User: The target is a molybdopterin-dependent oxidoreductase-like protein from Antricoccus suffuscus, possibly a single domain: MYGAWQPGVTFALGELDPNFGNNPAVLTTVAGHLALVVPADTTILRDVWDVRRIDVSVSAAQPVTAAPGSLVVDNGSRTATLSAQQLASLPQQSQQVAFSAGGAPETHTEAGPTLRDVLSAAGLWPLSTTSVTAVGSDGYAAAVTPAEATLGGRPLLISLREDGQPLAQPRLITKGDIKGGRYVSNTVVLDVATKPLF

The starting binder is a nanobody, numbered sequentially: QVQLVESGGGLVQAGGSLRLSCAASGFTSDKPVTHWYRQAPGKEREWVAAINWDLGSIHYADSVKGRFTISRDNAKNTVYLQMNSLKPEDTAVYYCNVYEFVDEPYFDEYWGQGTQVTVSS

Computed backbone of the complex, before any changes:
């Protein structure tokens, strides 16, 4: 999303789609101008006033074969692999989450490192990171942005445990999403999109 | 059977130091990951520090970096948390937690009973 007054802001499509993840980003009119607002954020820093252009990009990332419980972090020029033991050594958070996946809401306790700490451990500091696509072992994928956690105040979690039980592979957790579409099971790859270096 | 016993808590004035110990027994794996957590009254449990016994990596919460040091003594199967420059905000029950990787990526989780740290102003 690009507005007249600010640099472009990147959103994951799942924030807009009420049938997928839906962290409601809303197109509206403010003083006669098109705006994108995110009422669920704790700040206004992701709001885009006077939207004039929307660029759409799609990750081409594919699942990879790696050691069980490991997570591959790839930004196109550099790849790092974090083992299950390395992930368990990062700062651990616990979140109670609830979401609907086409039926009654499911409630779970998820525990593991934040996405930020995973990226940092992989050596991929996010100053230039615009989005991250989590890719499951079956090819299912969903995108998130570091801005959801930093500017939006909604920490993103790479869960290693669900309801007290270790997971065979990490799960992406997007607390506050109404639908479960961005809760990527059996995540094997984080595909990191960055701005060009110049 | 796995047992974790914390010790070393107590009452200390602000600016003081304490050293917590987590003595472990009964593990069958050589790849444990030890964490320290703390929980103040009425608050959620907060992660403090971790040490990976196999890889040697160490991590700290931002709130304790530069003040706390996690270490291990392999001969005693003990992990230590040296807490310096203590603040009243550090007042909590401190818990030792161990992940034992027996069949990776699966791990068993163990908790100690906790040790109280009280920092007076």
């Amino acid at each position: 999303m690009y507005g007249a007054w600010q640099p472009g802001v990147t959103f994951a499509l799942g924030e807009l789609d009420p049938n997928f993840g839906n962290n409601p980003a809303v197109l509206t009119t403010v003083a006669g101008h098109l705006a994108l607002v995110v009422p669920a954020d704790t700040t206004i820093l992701r709001d885009v006033w006077d939207v004039r252009r929307i660029d759409v990009s799609v990750s081409a990332a594919q699942p990879v074969t790696a050691a069980p419980g490991s997570l591959v972090v790839d930004n196109g020029s550099r790849t790092a692999t974090l083992s299950a033991q390395q992930l368990a050594s990062l700062p651990q958070q616990s979140q109670q989450v609830a979401f609907s996946a086409g039926g009654a809401p499911e409630t779970h306790t998820e525990a593991g490192p934040t996405l930020r700490d995973v990226l940092s451990a992989a050596g991929l500091w996010p100053l230039s990171t615009t989005s991250v696509t989590a890719v499951g072992s079956d090819g299912y994928a969903a995108a998130v942005t570091p801005a959801e956690a930093t500017l939006g105040g909604r920490p993103l979690l790479i869960s290693l445990r669900e309801d007290g039980q270790p997971l065979a592979q990490p799960r992406l957790i997007t607390k506050g999403d109404i639908k479960g579409g961005r809760y990527v099971s059996n995540t094997v790859v984080l595909d990191v999109a960055t701005k060009p270096l110049f | 059977q796995v047992q974790l016993v914390e010790s070393g808590g107590g009452l200390v004035q602000a600016g003081g130091s304490l050293r917590l110990s987590c003595a472990a027994s009964g593990f069958t794996s050589d790849k444990p990951v030890t964490h320290w957590y703390r929980q103040a009254p009425g608050k959620e449990r907060e992660w403090v520090a971790a040490i990976n016994w196999d890889l040697g990596s160490i991590h700290y919460a931002d709130s304790v970096k530069g003040r706390f040091t996690i270490s291990r003594d392999n001969a005693k199967n003990t992990v230590y948390l040296q807490m310096n420059s203590l603040k009243p905000e550090d007042t909590a029950v401190y818990y030792c937690n161990v992940y034992e990787f027996v069949d990776e990526p699966y791990f068993d989780e163990y908790w100690g009973q906790g040790t109280q740290v009280t920092v007076s102003s």

Where does it sit?

Expert: Against a target helix bearing Ala84, Gln85, Gln86, Ala88 and Ser89, and the following loop, Leu90 to Gln92. The binder's CDR3 also reaches the target's Arg161 and loops around Pro68 and Pro166. All structures and outcomes here are model predictions, not assay measurements.

User: The starting binder is our reference. Its Asn52 hydrogen-bonds to the target's Gln85 and Ser89, Asp54 grazes Gln85, and Phe101 rests on Ala84, Gln85 and Ala88. Would phenylalanine in place of Asn52, serine in place of Asp54 and tyrosine in place of Phe101 disrupt binding?

Expert: Yes, severely: the prediction finds no reliable pose. Phenylalanine cannot make Asn52's hydrogen bonds, which may contribute.

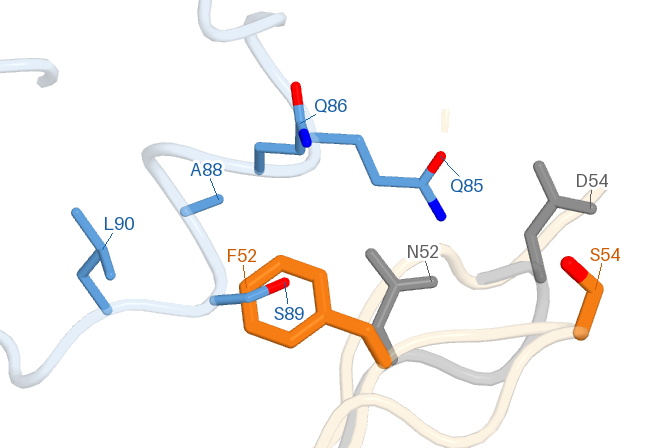
Phe52 and Ser54 overlaid on the earlier pose near Gln85 and Ser89, with old side chains gray, new ones orange and target residues blue. These views use one predicted model apiece and draw its polar contacts as dashes; the text goes by what most predictions agree on, which may be fewer bonds.

User: Binder Val33 touches Gln85 and Ser89, while His35 hydrogen-bonds to Ala88's backbone and touches Gln92. Suppose we introduce isoleucine in place of Val33, proline in place of His35 and serine in place of Phe101. What happens?

Expert: Binding would probably weaken sharply, with no convincing complex. Proline cannot donate that hydrogen bond, and serine offers little packing surface; either could matter.

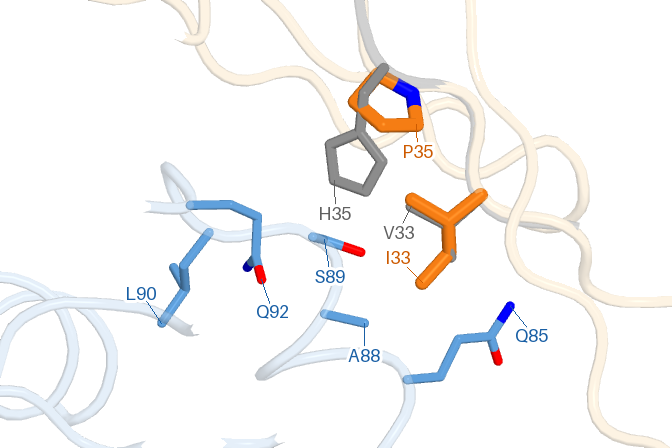
Ile33 and Pro35 overlaid on the earlier pose near target Ala88, Ser89 and Gln92.

User: Would a variant with just aspartate in place of Asn52, the partner of Gln85 and Ser89, beat the reference?

Expert: Probably not; they'd be even. Asp52 keeps the hydrogen bond to Gln85 and loses the one to Ser89, suggesting the latter is dispensable. Asn52 stays.

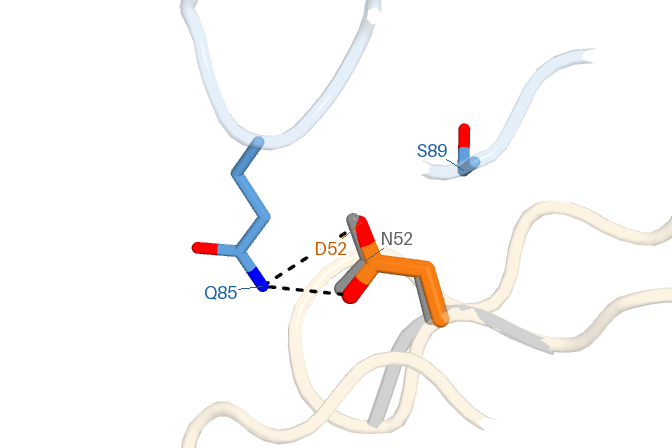
Aspartate in place of Asn52, with target Gln85 and Ser89.

User: Binder Leu55 touches Gln86, and Tyr99 touches Ala88. With asparagine in place of His35, methionine in place of Leu55 and phenylalanine in place of Tyr99, which way does binding move?

Expert: Steeply downward, most likely, with no dependable pose. The shorter asparagine may not reach Ala88's backbone, though this trial cannot separate the mutations.

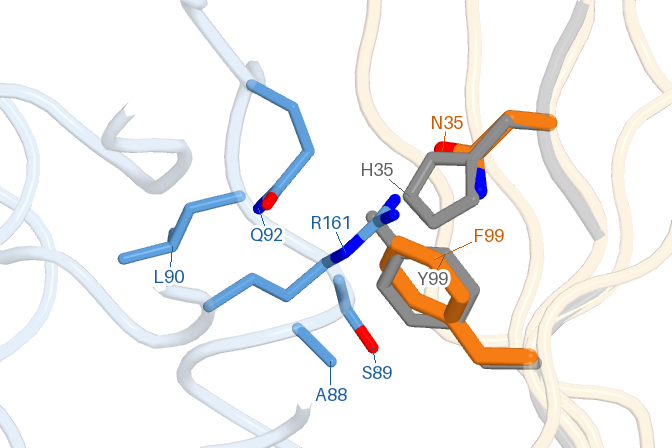
Phe99 and Asn35 overlaid on the earlier pose near target Ala88, Gln92 and Arg161.

User: Binder Tyr106 lies against Ala168. Would leucine in place of Tyr106, aspartate in place of Asn52 and methionine in place of Phe101 disrupt binding?

Expert: No, predicted binding improves, making this the reference. Asp52 hydrogen-bonds to Gln85, Met101 covers Ala84 and Gln85, and Leu106 meets Pro166 and Ala168. Binder Phe107 gains a backbone hydrogen bond to Arg161. Asp52 alone was neutral, so the aliphatic CDR3 pair may fit this nonpolar surface better.

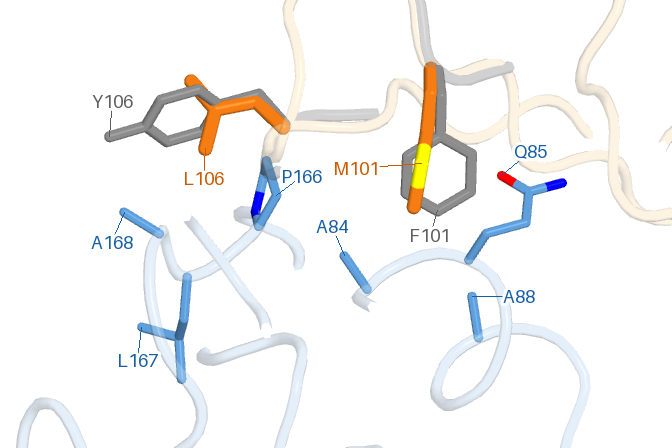
Met101 and Leu106 with target Ala84, Gln85, Pro166 and Ala168.

User: Binder Ser57 only brushes Ser89. Suppose we introduce isoleucine in place of Ser57?

Expert: Binding would probably weaken. Ile57 still only brushes Ser89, so it apparently adds greasy bulk at a polar edge without useful packing.

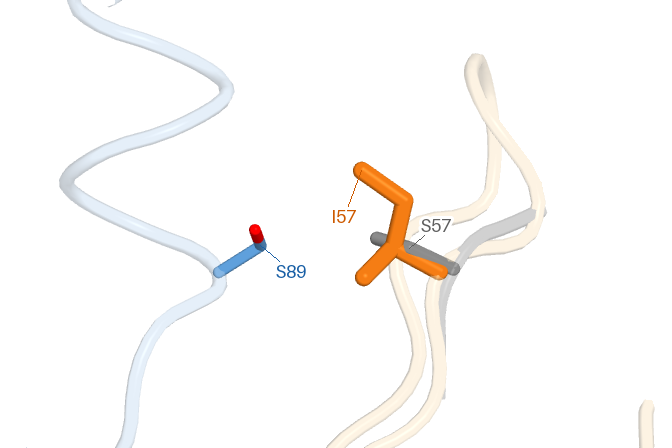
Isoleucine in place of Ser57, with target Ser89.

User: Binder Tyr99 now touches Gln92 and Arg161. Would leucine in place of Tyr99 beat the reference?

Expert: Most likely, yes, by a wide margin, and it becomes the reference. Leu99 sits on Ala88, while binder Leu55 and Phe107 gain contact with Gln85. A compact hydrophobic side chain plausibly suits alanine's methyl group and lets the helix settle closer.

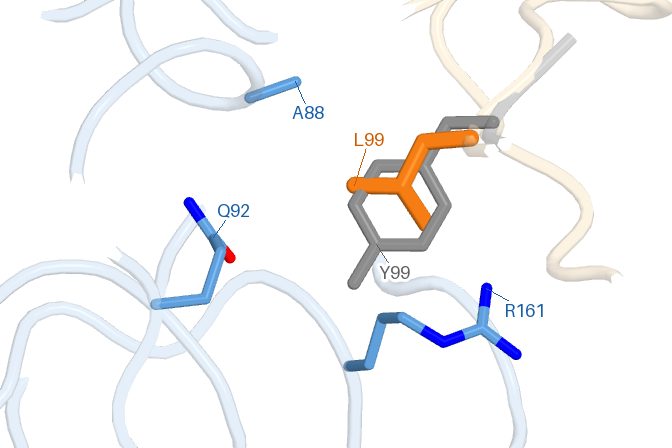
Leucine in place of Tyr99, with target Ala88, Gln92 and Arg161.

User: Binder His59 lies along Leu90 and Pro91. With phenylalanine in place of His59, asparagine in place of Asp52 and phenylalanine in place of Leu99, where does binding go?

Expert: Far downward, most likely; no credible pose emerges. Asn52 was tolerated earlier, so suspicion falls on the phenylalanines, one of which puts a ring back at 99.

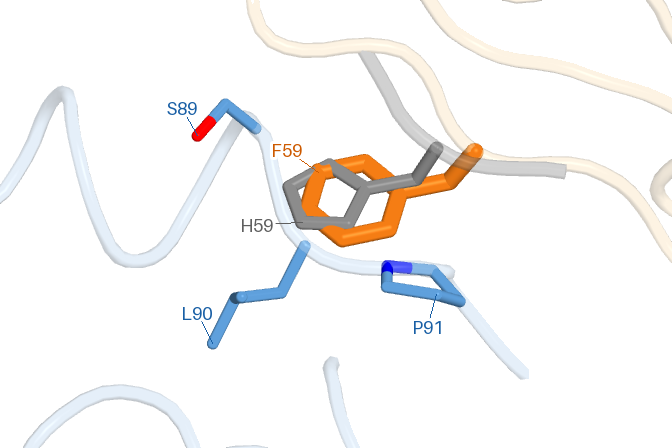
Phenylalanine in place of His59, with target Ser89, Leu90 and Pro91.

User: Binder Phe107 touches Ala84, Gln85 and Ala88. Would valine in place of Phe107, glycine in place of Leu99 and alanine in place of Leu106 disrupt binding?

Expert: Yes, drastically: the model cannot place the binder confidently. Shrinking all these side chains probably hollows out the hydrophobic contact.

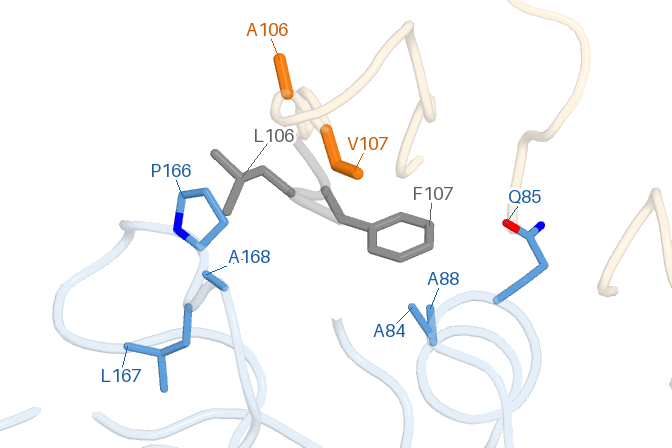
Val107 and Ala106 overlaid on the earlier pose near target Ala84, Ala88 and Pro166.

User: In this reference, binder Ser57 hydrogen-bonds to Ser89. Suppose we introduce isoleucine in place of Ser57 here?

Expert: Binding would probably weaken again. Ile57 has no hydroxyl and makes no lasting target contact, consistent with this edge suiting a small polar residue.

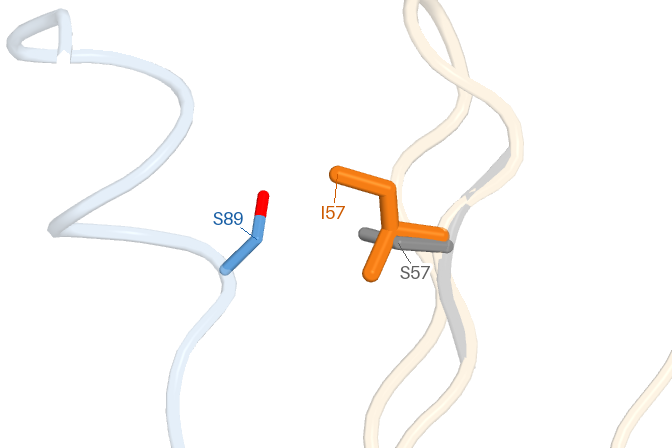
Isoleucine in place of Ser57, beside target Ser89.

User: Binder Pro32 skims Gln85, and Pro105 touches Pro68, Gly69 and Ala168. Would lysine in place of Pro32, proline in place of Leu99 and arginine in place of Pro105 beat the reference?

Expert: Probably not; it would fall far short, without a trustworthy pose. Removing and adding prolines may reshape the loops, and Leu99's packing is sacrificed too.

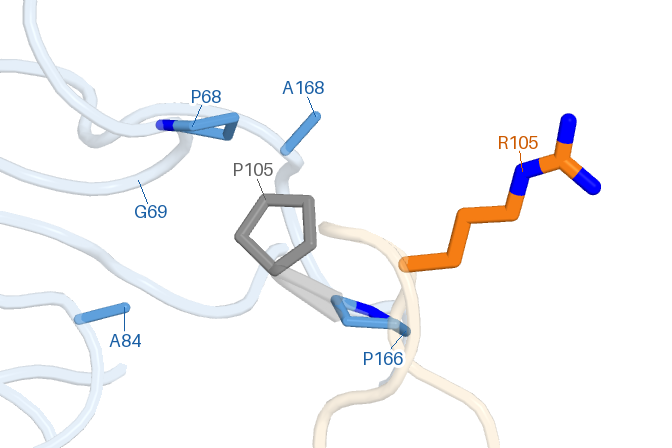
Arg105 overlaid on the earlier pose near target Pro68, Gly69 and Ala168.

User: Binder Trp53 and Val102 make no lasting target contact. With valine in place of Trp53 and leucine in place of Val102, which way does binding move?

Expert: Upward, most likely, giving a new reference. Neither new residue engages the target, so their contacts don't explain it. Elsewhere, binder Asp54 gains a hydrogen bond to Gln85 as Lys31 loses its own, and Leu99 reaches Arg161, hinting at loop rearrangement.

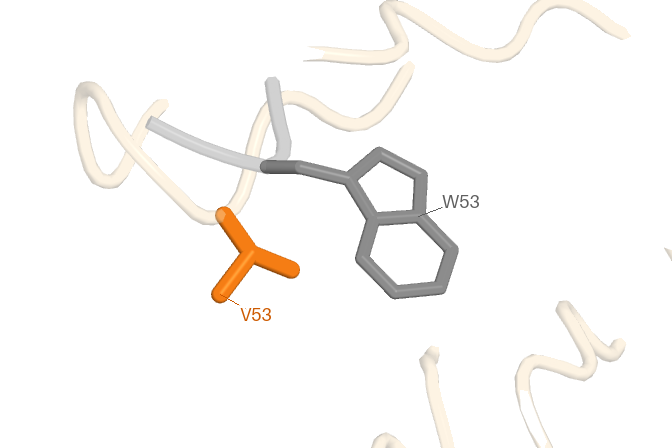
Valine in place of Trp53, with no target residue near enough to draw.

User: Binder Leu55 touches Gln85 and Gln86; Met101 covers Ala84, Gln85 and Ala88. Would histidine in place of Leu55 and lysine in place of Met101 disrupt binding?

Expert: Yes, heavily, with no reliable predicted pose. Both trade hydrophobic packing for polarity, and a charge against the alanines could be costly.

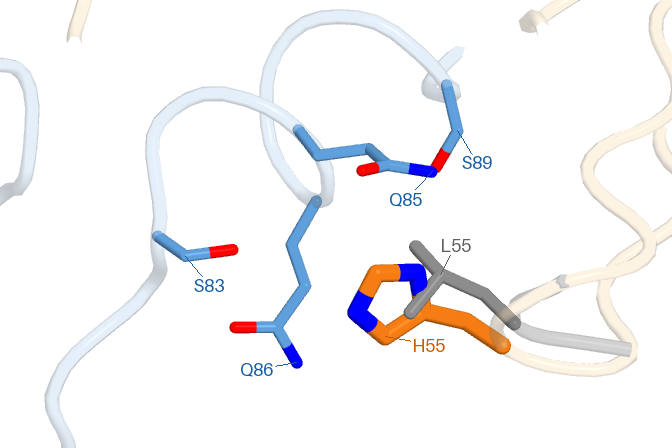
Histidine in place of Leu55, with target Gln85, Gln86 and Ser89.

User: Binder Lys31 touches Gln85, Asp52 hydrogen-bonds to it, and Ser57 again just grazes Ser89. Suppose we introduce serine in place of Lys31, leucine in place of Asp52 and aspartate in place of Ser57?

Expert: Binding would probably weaken. Leu52 rests on Gln85 and Gln86, while Ser31 and Asp57 hardly reach the target. The hydrogen bonds from binder positions 52 and 54 vanish, perhaps leaving Gln85's amide poorly satisfied.

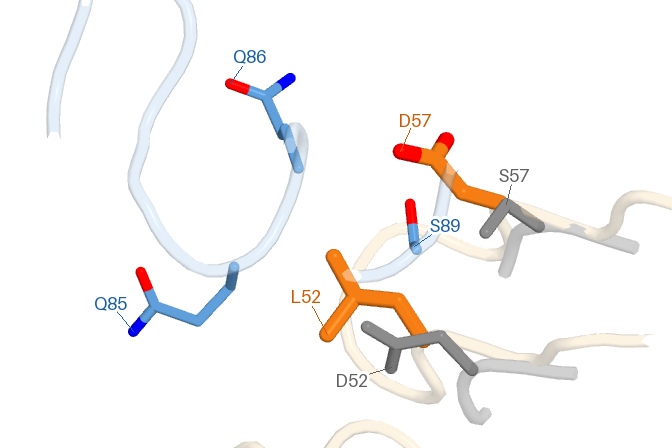
Leu52 and Asp57 with target Gln85, Gln86 and Ser89.

User: Would threonine in place of Lys31 and isoleucine in place of Leu55, both neighbors of Gln85, beat the reference?

Expert: Probably not; they'd be level, so the reference stands. Thr31 loses contact, while Ile55 keeps only Gln86. Lys31 seems dispensable, and isoleucine an adequate hydrophobic substitute.

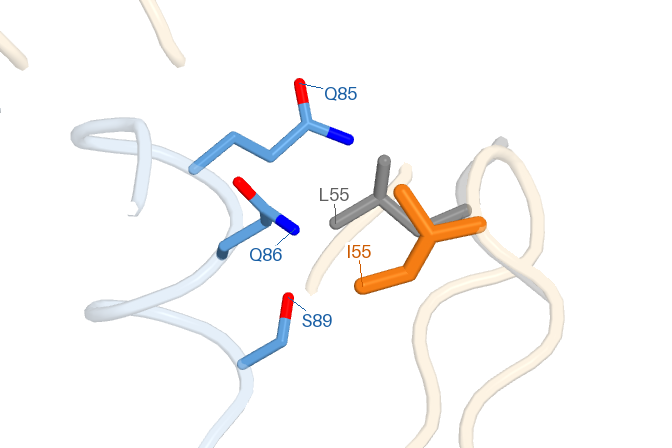
Isoleucine in place of Leu55, with target Gln85, Gln86 and Ser89.

User: Binder Asp54 hydrogen-bonds to Gln85. With asparagine in place of Asp54 and arginine in place of Ser57, where does binding go?

Expert: Sharply downward, most likely, with no convincing pose. Asparagine can still hydrogen-bond, so arginine's bulk or the more positive CDR2 may be responsible.

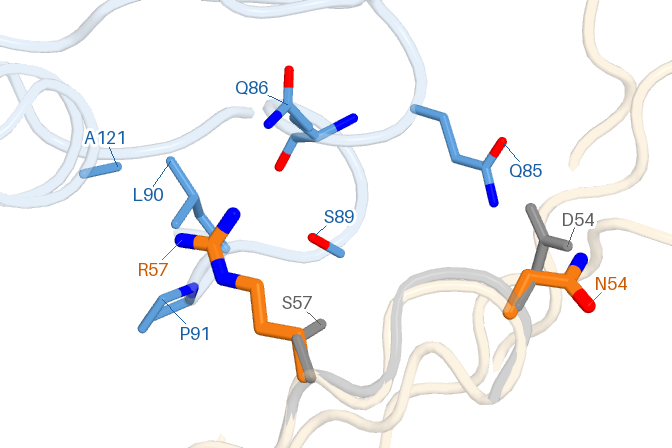
Arg57 and Asn54 overlaid on the earlier pose near target Gln85, Gln86 and Ser89.

User: Binder Leu106 now touches Pro68 and Ala84. Would tyrosine in place of Leu106, serine in place of Asp52 and phenylalanine in place of Met101 disrupt binding?

Expert: Yes, predicted binding weakens, though a pose survives. Ser52 still hydrogen-bonds to Gln85, Phe101 keeps methionine's partners, and Tyr106 shifts to Ala168. Binder Leu99 loses Ala88 and Arg161, suggesting the restored rings unseat it.

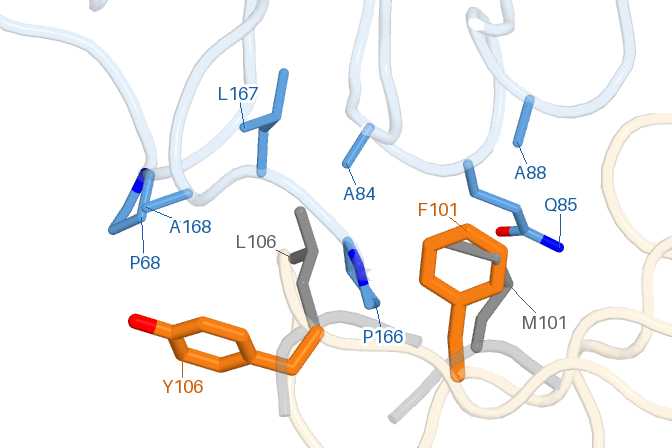
Phe101 and Tyr106 with target Pro68, Ala84, Ala88 and Ala168.

User: Binder Leu99 touches Ala88 and Arg161. Suppose we introduce glutamine in place of Leu99 and glutamate in place of Ser57?

Expert: Binding would probably weaken greatly, leaving no dependable pose. A polar amide may suit Ala88 poorly, but every replacement of Ser57 has also accompanied a decline.

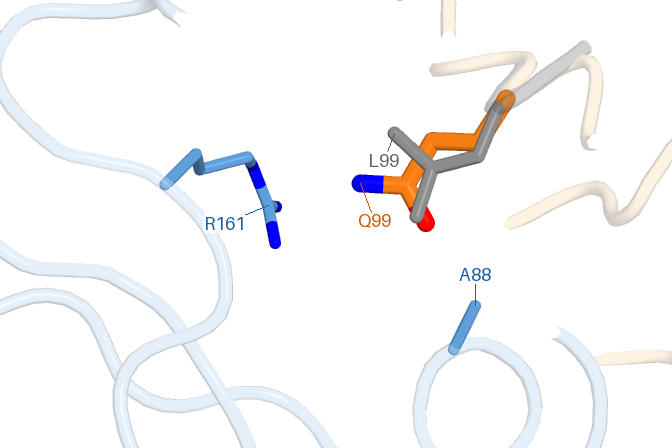
Gln99 overlaid on the earlier pose near target Ala88 and Arg161.

User: Which design is best overall?

Expert: The one carrying Asp52, Val53, Leu99, Met101, Leu102 and Leu106, predicted to bind far better than the start, with a confident interface: QVQLVESGGGLVQAGGSLRLSCAASGFTSDKPVTHWYRQAPGKEREWVAAIDVDLGSIHYADSVKGRFTISRDNAKNTVYLQMNSLKPEDTAVYYCNVLEMLDEPLFDEYWGQGTQVTVSS

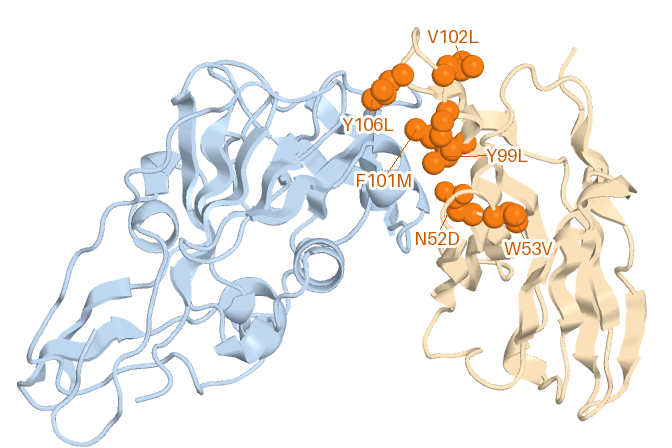
The final complex, target pale blue and binder pale orange, with side chains differing from the start as orange spheres.

User: What does this target want from a binder?

Expert: The predictions favor aliphatic packing around the target's Ala84 and Ala88. Binder Leu99 has the clearest support, while Met101 and Leu106 helped as part of a group. Target Gln85 suits hydrogen-bond partners such as binder Asp52 and Asp54, with leucine or isoleucine at 55 against Gln86.

The best model also keeps binder His35 bonded to Ala88's backbone, Trp47 and His59 against the Pro91 loop, and Phe107 on Leu160, Arg161 and Pro166. Binder Glu109 forms a salt bridge with Arg161. None of these was tested alone.

The predictions disfavor tyrosine at binder position 99 relative to leucine, and isoleucine at 57, where serine fares best. On weaker evidence from combined mutations, they also argue against hydrophobic residues at 52, and against tiny, polar or charged side chains in CDR3's hydrophobic patch.